# Tuning a minibinder against a multicopper oxidase domain

The target is a multicopper oxidase domain-containing protein from Actinomycetes, and the sequence used may be a single domain of it. Its site combines an exposed strand edge with neighboring strands and loops, offering both hydrophobic and charged side chains.

Target sequence: MVFGATPDGSFTIDGRIFDMDRVDAEARLDTLEIWEVVNEHGSDHPFHLHSYPVQVLDRDGVPEPYRAWRDTVNVPAGSTVRLLVPFRHGAGRTVYHCHILNHEDLGMMGVLEVTG

Starting binder, 72 residues: QIRIRFRMPLRIYDRIMAEGVSREAFARVVDELIRHGGKVSYEDFEDIPDEDVEKILRVMRESGFDESERFQ

Here is the predicted structure of the unmutated complex.
Amino acid sequence: MVFGATPDGSFTIDGRIFDMDRVDAEARLDTLEIWEVVNEHGSDHPFHLHSYPVQVLDRDGVPEPYRAWRDTVNVPAGSTVRLLVPFRHGAGRTVYHCHILNHEDLGMMGVLEVTG
Amino acid sequence: QIRIRFRMPLRIYDRIMAEGVSREAFARVVDELIRHGGKVSYEDFEDIPDEDVEKILRVMRESGFDESERFQ
Repeated sequence: MVFGATPDGSFTIDGRIFDMDRVDAEARLDTLEIWEVVNEHGSDHPFHLHSYPVQVLDRDGVPEPYRAWRDTVNVPAGSTVRLLVPFRHGAGRTVYHCHILNHEDLGMMGVLEVTG
Repeated sequence: QIRIRFRMPLRIYDRIMAEGVSREAFARVVDELIRHGGKVSYEDFEDIPDEDVEKILRVMRESGFDESERFQ
């Protein structure tokens, strides 16, 4: 997952702006995934995932010492954060987005579908 | 599309973490498995205790997770 911007000033995830009818990520219930969140943008972006708490593995290859489960993880400008994402419950569609309201409103959001 | 680097059944992950290994050791083993197409040796993990590497690989092997799992 790569945070960025279009030339016209829209904020993107993976070069796309939000589309409620497009599934951007798919996962299966009872699966652990490792997500790589890359911020190629010039400002920090707090990454937020609904419904599924995450845990930071590392930031730019530096292991995270804290084992807290979080719903929001800041991804500094130009950095890469790796996340543990366990899909332990629920099924259906949810969203992930930058937790800055202006960036979310400009389309910095994606749809996750979890199937079981 | 989010870049999913790795996928594993939670029952296997939970069993690995029940051995008491660190997330750092787990992530390191996963990285080397991805880099080497599912084949690794203890020499690939000089900065991780051999005991932790052995625990991770043993649980994966006992659980049938030795297929070269990559991104799906």

The binder pairs its first strand with the target's strand edge and sets two helices alongside. Residues are the binder's unless assigned to the target. Each step makes replacements in the parent sequence, the best design so far. All structures and outcomes here are computed predictions, with nothing measured at the bench.

## I4->M/Y13->F/D14->F

Strand residue I4 rests against target E33. In the first helix, Y13 touches target L32 and D14 forms a salt bridge with target R88. What is the predicted effect on binding?

Negative, and strongly so. M4 keeps its contact and F13 adds target L84, but F14 can only lie against target R88, and L10 loses target F87. The missing charge pair is a plausible cause, though the three replacements cannot be separated.

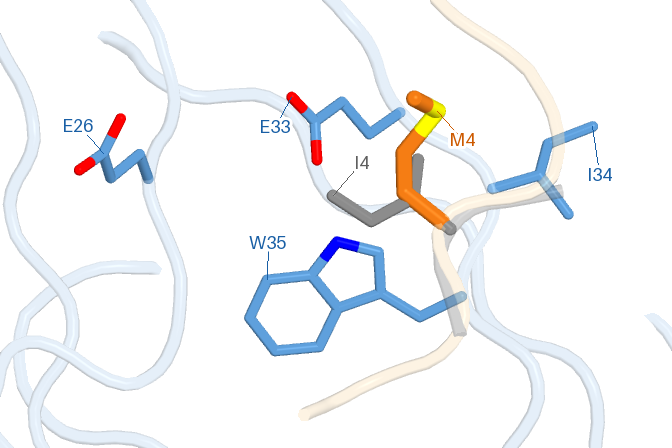
I4->M near target E33 and I34, with the old side chain gray, the new one orange and target residues blue. Only one of the repeated predictions is pictured each time, with dashes for its possible hydrogen bonds; the discussion ignores those that don't recur across predictions.

## I4->L/G20->D/R35->E

I4 touches target E33, while G20 in a loop and R35 in the second helix have no lasting target contact. Imagine a binder differing only by these replacements: how would its affinity compare?

Its predicted affinity is roughly unchanged. L4 leans toward target E36 instead, and both new acids stay clear of the target, which probably explains why their charge matters little.

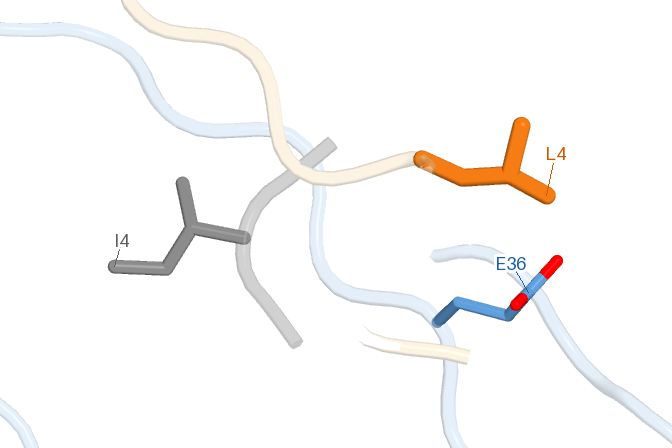
I4->L beside target E36, with the old binder overlaid on the new pose.

## I4->V/A27->E

I4 meets target E33, and A27 in the second helix meets target L57. True or false: this variant and the parent sequence bind about equally?

True, as modelled. Both contacts survive, and E27 adds a salt bridge to target R67. Meanwhile, R7 loses its hydrogen bond to the backbone of target E26 and R23 packs less against target Q55, so gains and losses may cancel.

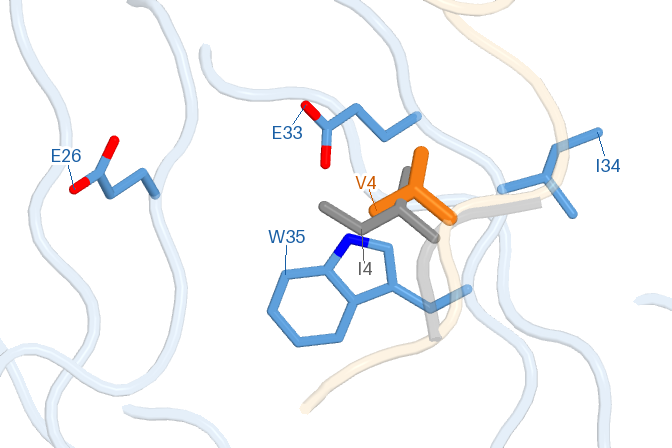
I4->V among target E26, E33, I34 and W35.

## R5->K/M17->R/R23->D

R5 pairs backbones with target I34 and touches target E36. M17, in the first helix, grazes target R67. R23, in the second, hydrogen-bonds to target Q55 and the backbone of target V56, E64 and Y66, and lies against target L84 and the like-charged R67. Is there any binding benefit?

Neither benefit nor harm is predicted. K5 preserves the strand contacts, R17 makes no stable contact, and D23 keeps only target L84. Relief of repulsion, plus a new salt bridge from E24 to target R67, may offset the lost hydrogen bonds.

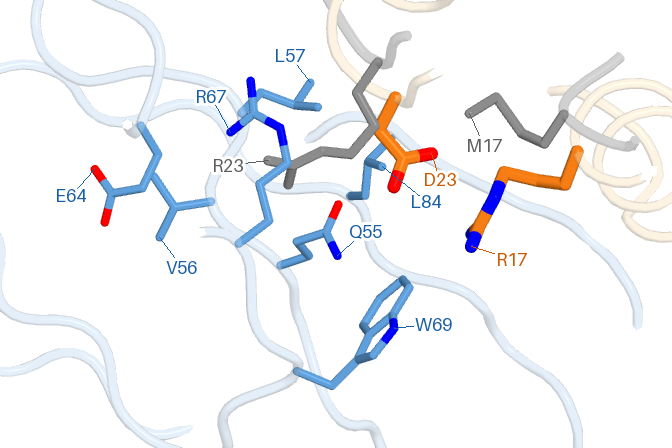
R23->D and M17->R near target Q55, E64, R67 and L84.

## E24->A/A27->K

In the second helix, E24 touches target P63 and A27 touches target L57. What is the expected effect on binding?

Positive, and this variant becomes the parent sequence. A24 still meets target P63, while K27 stretches along target D58, G61 and P63, despite the nearby positive charge of target R82. V21 gains a backbone hydrogen bond to target R67 and V30 reaches target I34, though some packing elsewhere is lost. Removing an acid and adding a lysine plausibly suits a patch bearing target D58 and E64, but the credit is shared.

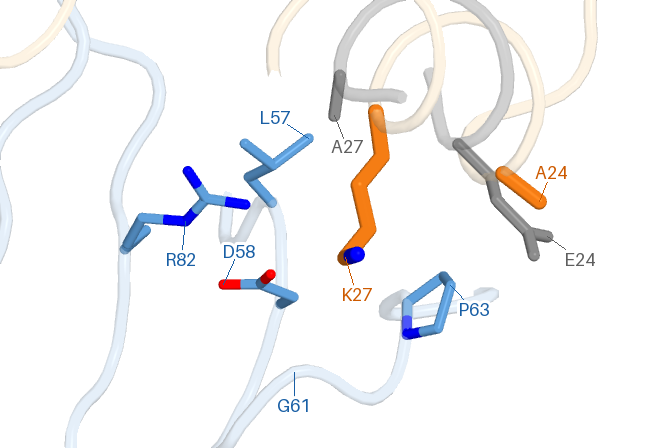
A27->K and E24->A beside target L57, D58, G61, P63 and R82.

## M17->E/R23->L

M17 brushes target R67. R23 now hydrogen-bonds to target Q55 and touches target L57 and L84, still close to target R67. How would a binder with just these replacements compare in affinity?

The prediction is comparable affinity. E17 forms a salt bridge with target R67, Y13 hydrogen-bonds to that same arginine, and L23 lies against target E64 and R67. Position 23 seems tolerant, at least when a partner for target R67 appears elsewhere.

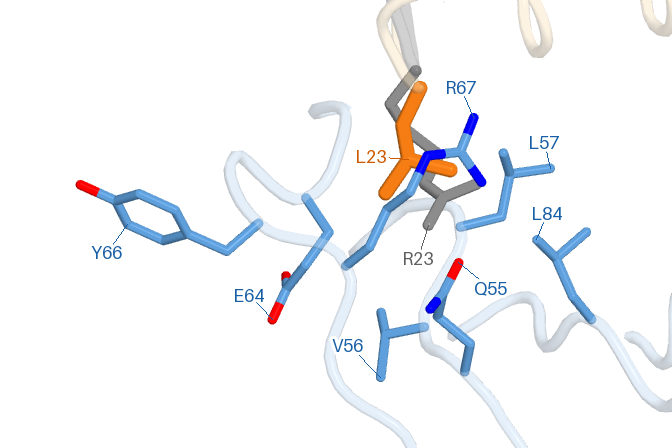
R23->L among target Q55, L57, E64, R67 and L84.

## R5->H/L10->S

R5 pairs backbones with target I34. L10, early in the first helix, makes a backbone hydrogen bond with target D30 and nestles among target D30, T31, L32, P86 and R88. Does the claim that this variant binds about as well as the parent sequence hold?

No, it is predicted to bind far worse. H5 keeps the pairing and adds a hydrogen bond to target E36. S10 holds target D30 and T31 but loses L32, P86 and R88. A small polar side chain probably leaves this largely hydrophobic pocket underfilled.

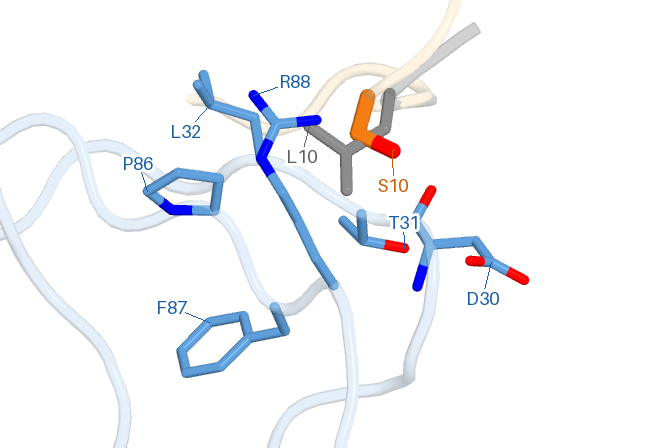
L10->S among target D30, T31, L32, P86 and R88.

## L10->F/K27->H

L10 occupies the pocket by target L32 and P86, and K27 runs along target D58, G61 and P63. Does binding stand to gain?

No, the pair is a large predicted liability. The complex cannot be placed reliably, so its new contacts are unknown. Phenylalanine may fit the pocket poorly, and histidine lacks lysine's reach and dependable charge.

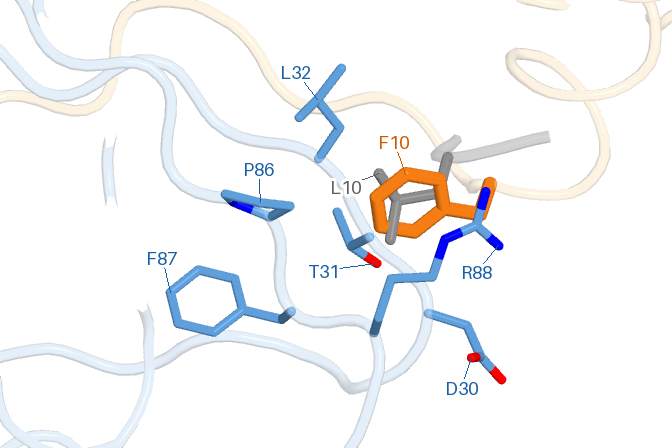
L10->F near target T31, L32, P86 and R88.

## D14->L/K27->R/V30->K

D14 pairs with target R88, K27 lies by target D58 and near target R82, and V30 in the second helix touches target I34. Which word describes the predicted effect on binding?

Negative, by a wide margin, and no trustworthy arrangement emerges. Leucine cannot form the salt bridge, and K30 would put a charge at a hydrophobic contact. Either could contribute, as could the bulkier R27.

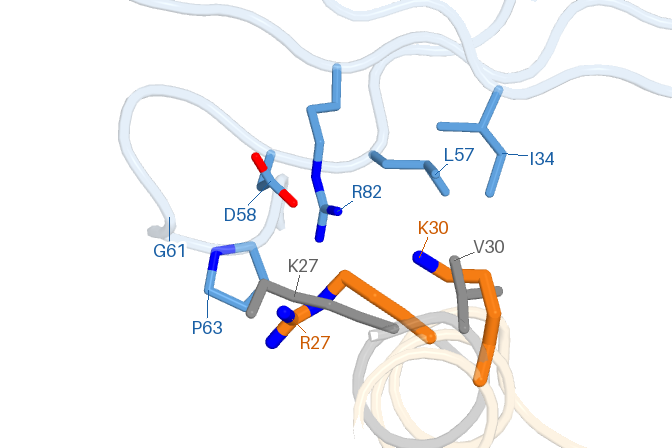
K27->R and V30->K near target I34, L57, D58 and R82.

## K27->M/D31->N

K27 contacts target D58, G61 and P63, while D31, a helical turn away, forms a salt bridge with target R82. Picture the binder with both charges removed: how does its affinity compare?

Its predicted affinity is lower. M27 turns to target I34 and L57, and N31 keeps only a hydrogen bond to target R82. A24 loses target P63, and V21 its bond to target R67. Weaker charge pairing and a looser hold on the target's loop are likely reasons.

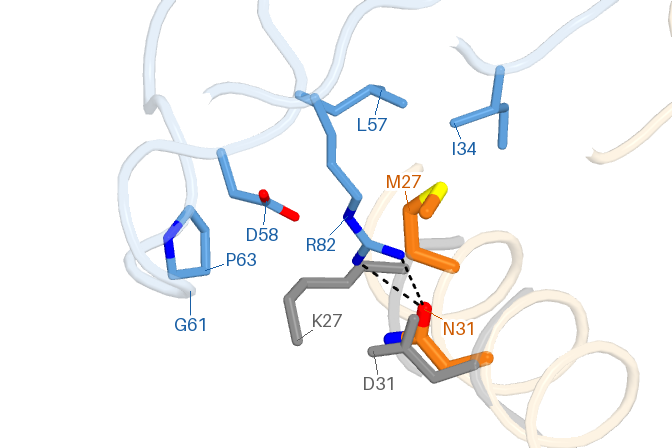
K27->M and D31->N among target I34, L57, D58, P63 and R82.

## R7->L/S22->N/D31->Y

Strand residue R7 touches target T31 and forms a salt bridge with target E33. Loop residue S22 skims target R67, and D31 pairs with target R82. True or false: binding stays about the same?

False, since the variant is modelled to bind much worse. L7 merely touches target E33, and N22 has no settled contact. Y31 reaches target L57, D58, P63 and the G61 backbone, but both salt bridges vanish and L10 slips from target L32 and P86. The new packing apparently cannot repay those losses.

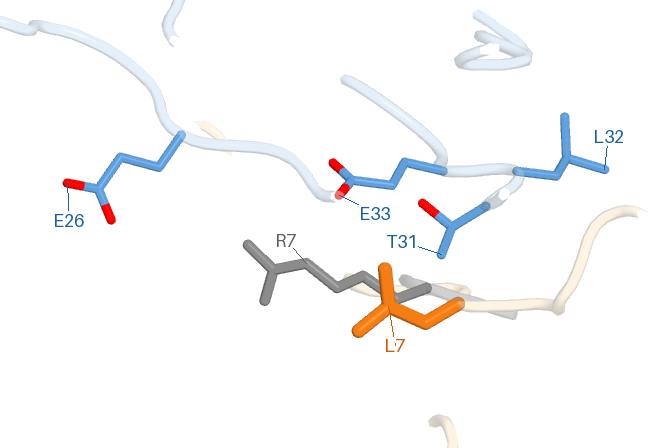
R7->L beside target E26, T31, L32 and E33.

## Q1->S/F6->G/Y13->W

Q1, at the strand's tip, contacts target M1 and D14. F6 pairs backbones with target I34 and also rests against it, and Y13 touches target L32. Is any binding benefit on offer?

Yes, a benefit is predicted, and this variant becomes the parent sequence. S1 only brushes target M1, and G6 keeps just the backbone pairing. W13, however, spans target L32, W69, L84 and P86, and M8 gains packing against target L32. The large indole covering a hydrophobic patch is the likeliest explanation, although it is not tested alone.

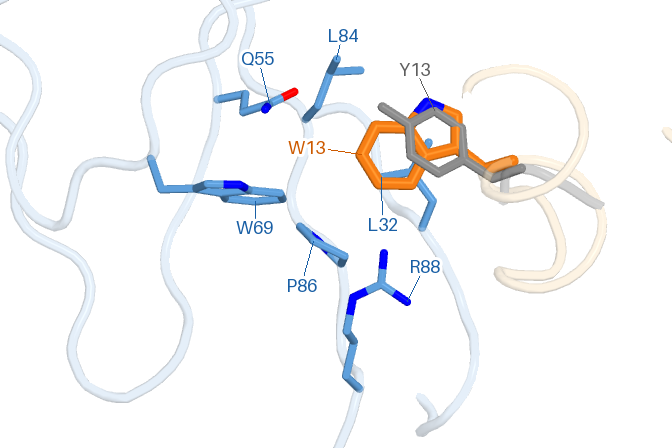
Y13->W among target L32, W69, L84 and P86.

## G6->D/F26->M/V30->A

G6 pairs backbones with target I34. In the second helix, F26 touches target L84 and V30 touches target I34. How is binding expected to respond?

Negatively, and severely, with no dependable model of the complex. Aspartate would bring a charge beside target I34 just as M26 and A30 reduce the surrounding hydrophobic bulk. That could disturb the interface or the binder's own fold.

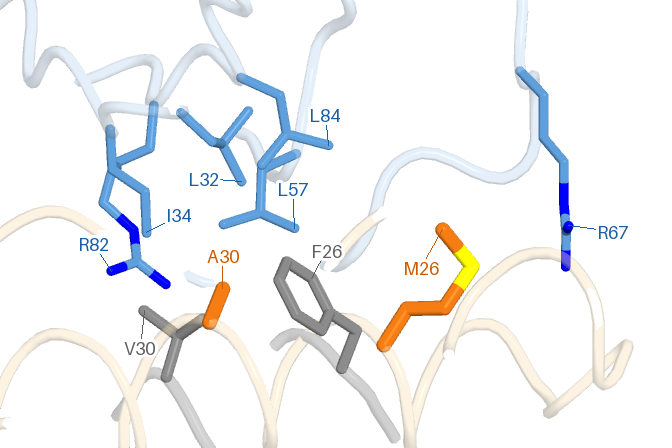
V30->A and F26->M near target L32, I34, L57 and L84.

## R3->M/M8->D/L10->M

Along the strand, R3 and M8 pair backbones with target E36 and L32, respectively, and touch those residues too. L10 fills its pocket by target P86. What affinity would a binder with these replacements have?

A far lower predicted affinity than the parent sequence, with its position on the target uncertain. D8 would place an acid against target L32 and near target D30, while M10 changes the shape that fills the pocket. The individual costs remain unknown.

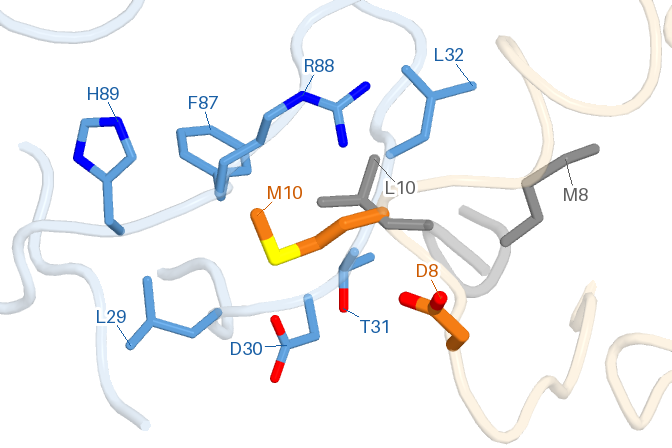
L10->M and M8->D near target D30, T31, L32 and R88, with the variant overlaid on the earlier design's pose.

## V21->K/A24->Q

The backbone of loop residue V21 hydrogen-bonds to target R67, and A24 sits against target P63. The claim is that variant and parent sequence bind about equally. Is it true?

It is false, with much weaker binding predicted. K21 hardly reaches target R67, Q24 leaves target P63, and W13 loses target P86, although K27 gains a salt bridge to target D58. Repulsion between K21 and target R67 may contribute. Size alone is a poor explanation at position 24, where the similarly sized glutamate does reach target P63.

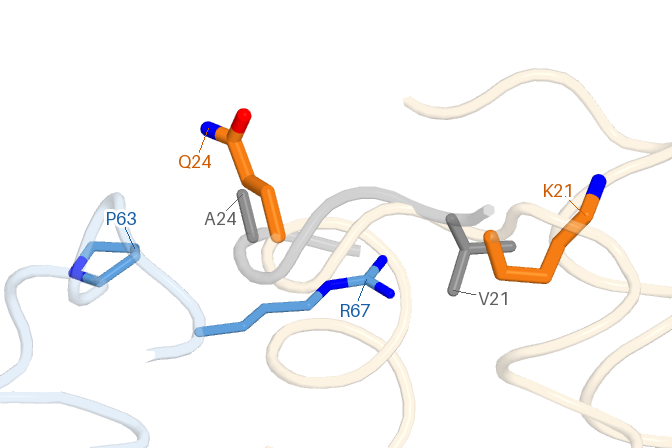
V21->K and A24->Q beside target P63 and R67.

## D14->S/K27->R

D14 forms its salt bridge with target R88. K27 lies along target L57, D58, G61 and P63, hydrogen-bonding to the target's G61 backbone. Does binding benefit?

It does not: the predicted loss is large, and no credible placement results. Serine removes the charge pair, and arginine may fit less well near target R82. Every variant lacking D14 fares badly, but so do both carrying R27, so the cause stays unresolved.

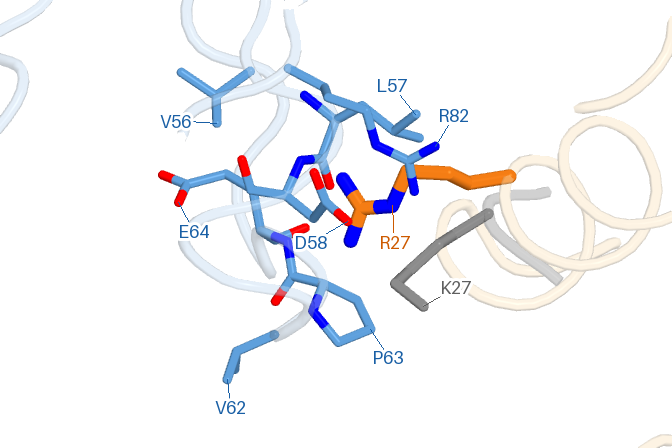
K27->R near target L57, D58, P63 and R82, with the variant overlaid on the earlier design's pose.

## What the target favors

The best design overall carries E24->A/A27->K and Q1->S/F6->G/Y13->W. It is predicted to bind far better than the starting binder, with a confidently modelled interface.

Final binder: SIRIRGRMPLRIWDRIMAEGVSRAAFKRVVDELIRHGGKVSYEDFEDIPDEDVEKILRVMRESGFDESERFQ

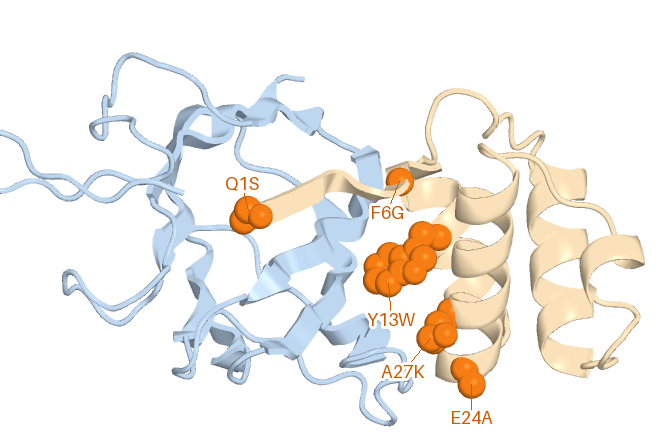
The whole final complex, with the target pale blue, the binder pale orange and side chains that differ from the start as orange spheres.

The predictions favor a strand that pairs backbones with target L32, I34 and E36, with R7 facing target E33. Next to it, they favor hydrophobic cover for target L32, W69, L84 and P86, supplied by M8, L10, W13 and F26, with V30 against target I34. Around the rim, they favor acids at 14 and 31 for target R88 and R82, alanine at 24 against target P63, and lysine at 27 along target D58 and G61.

Positions 4, 17 and 23 appear more forgiving, as do 20 and 35 away from the target. Because replacements come in groups, the cautions are inferences. The predictions argue against replacing L10, removing the salt bridges at 7, 14 and 31, charging the hydrophobic face, or placing lysine at 21 beside target R67.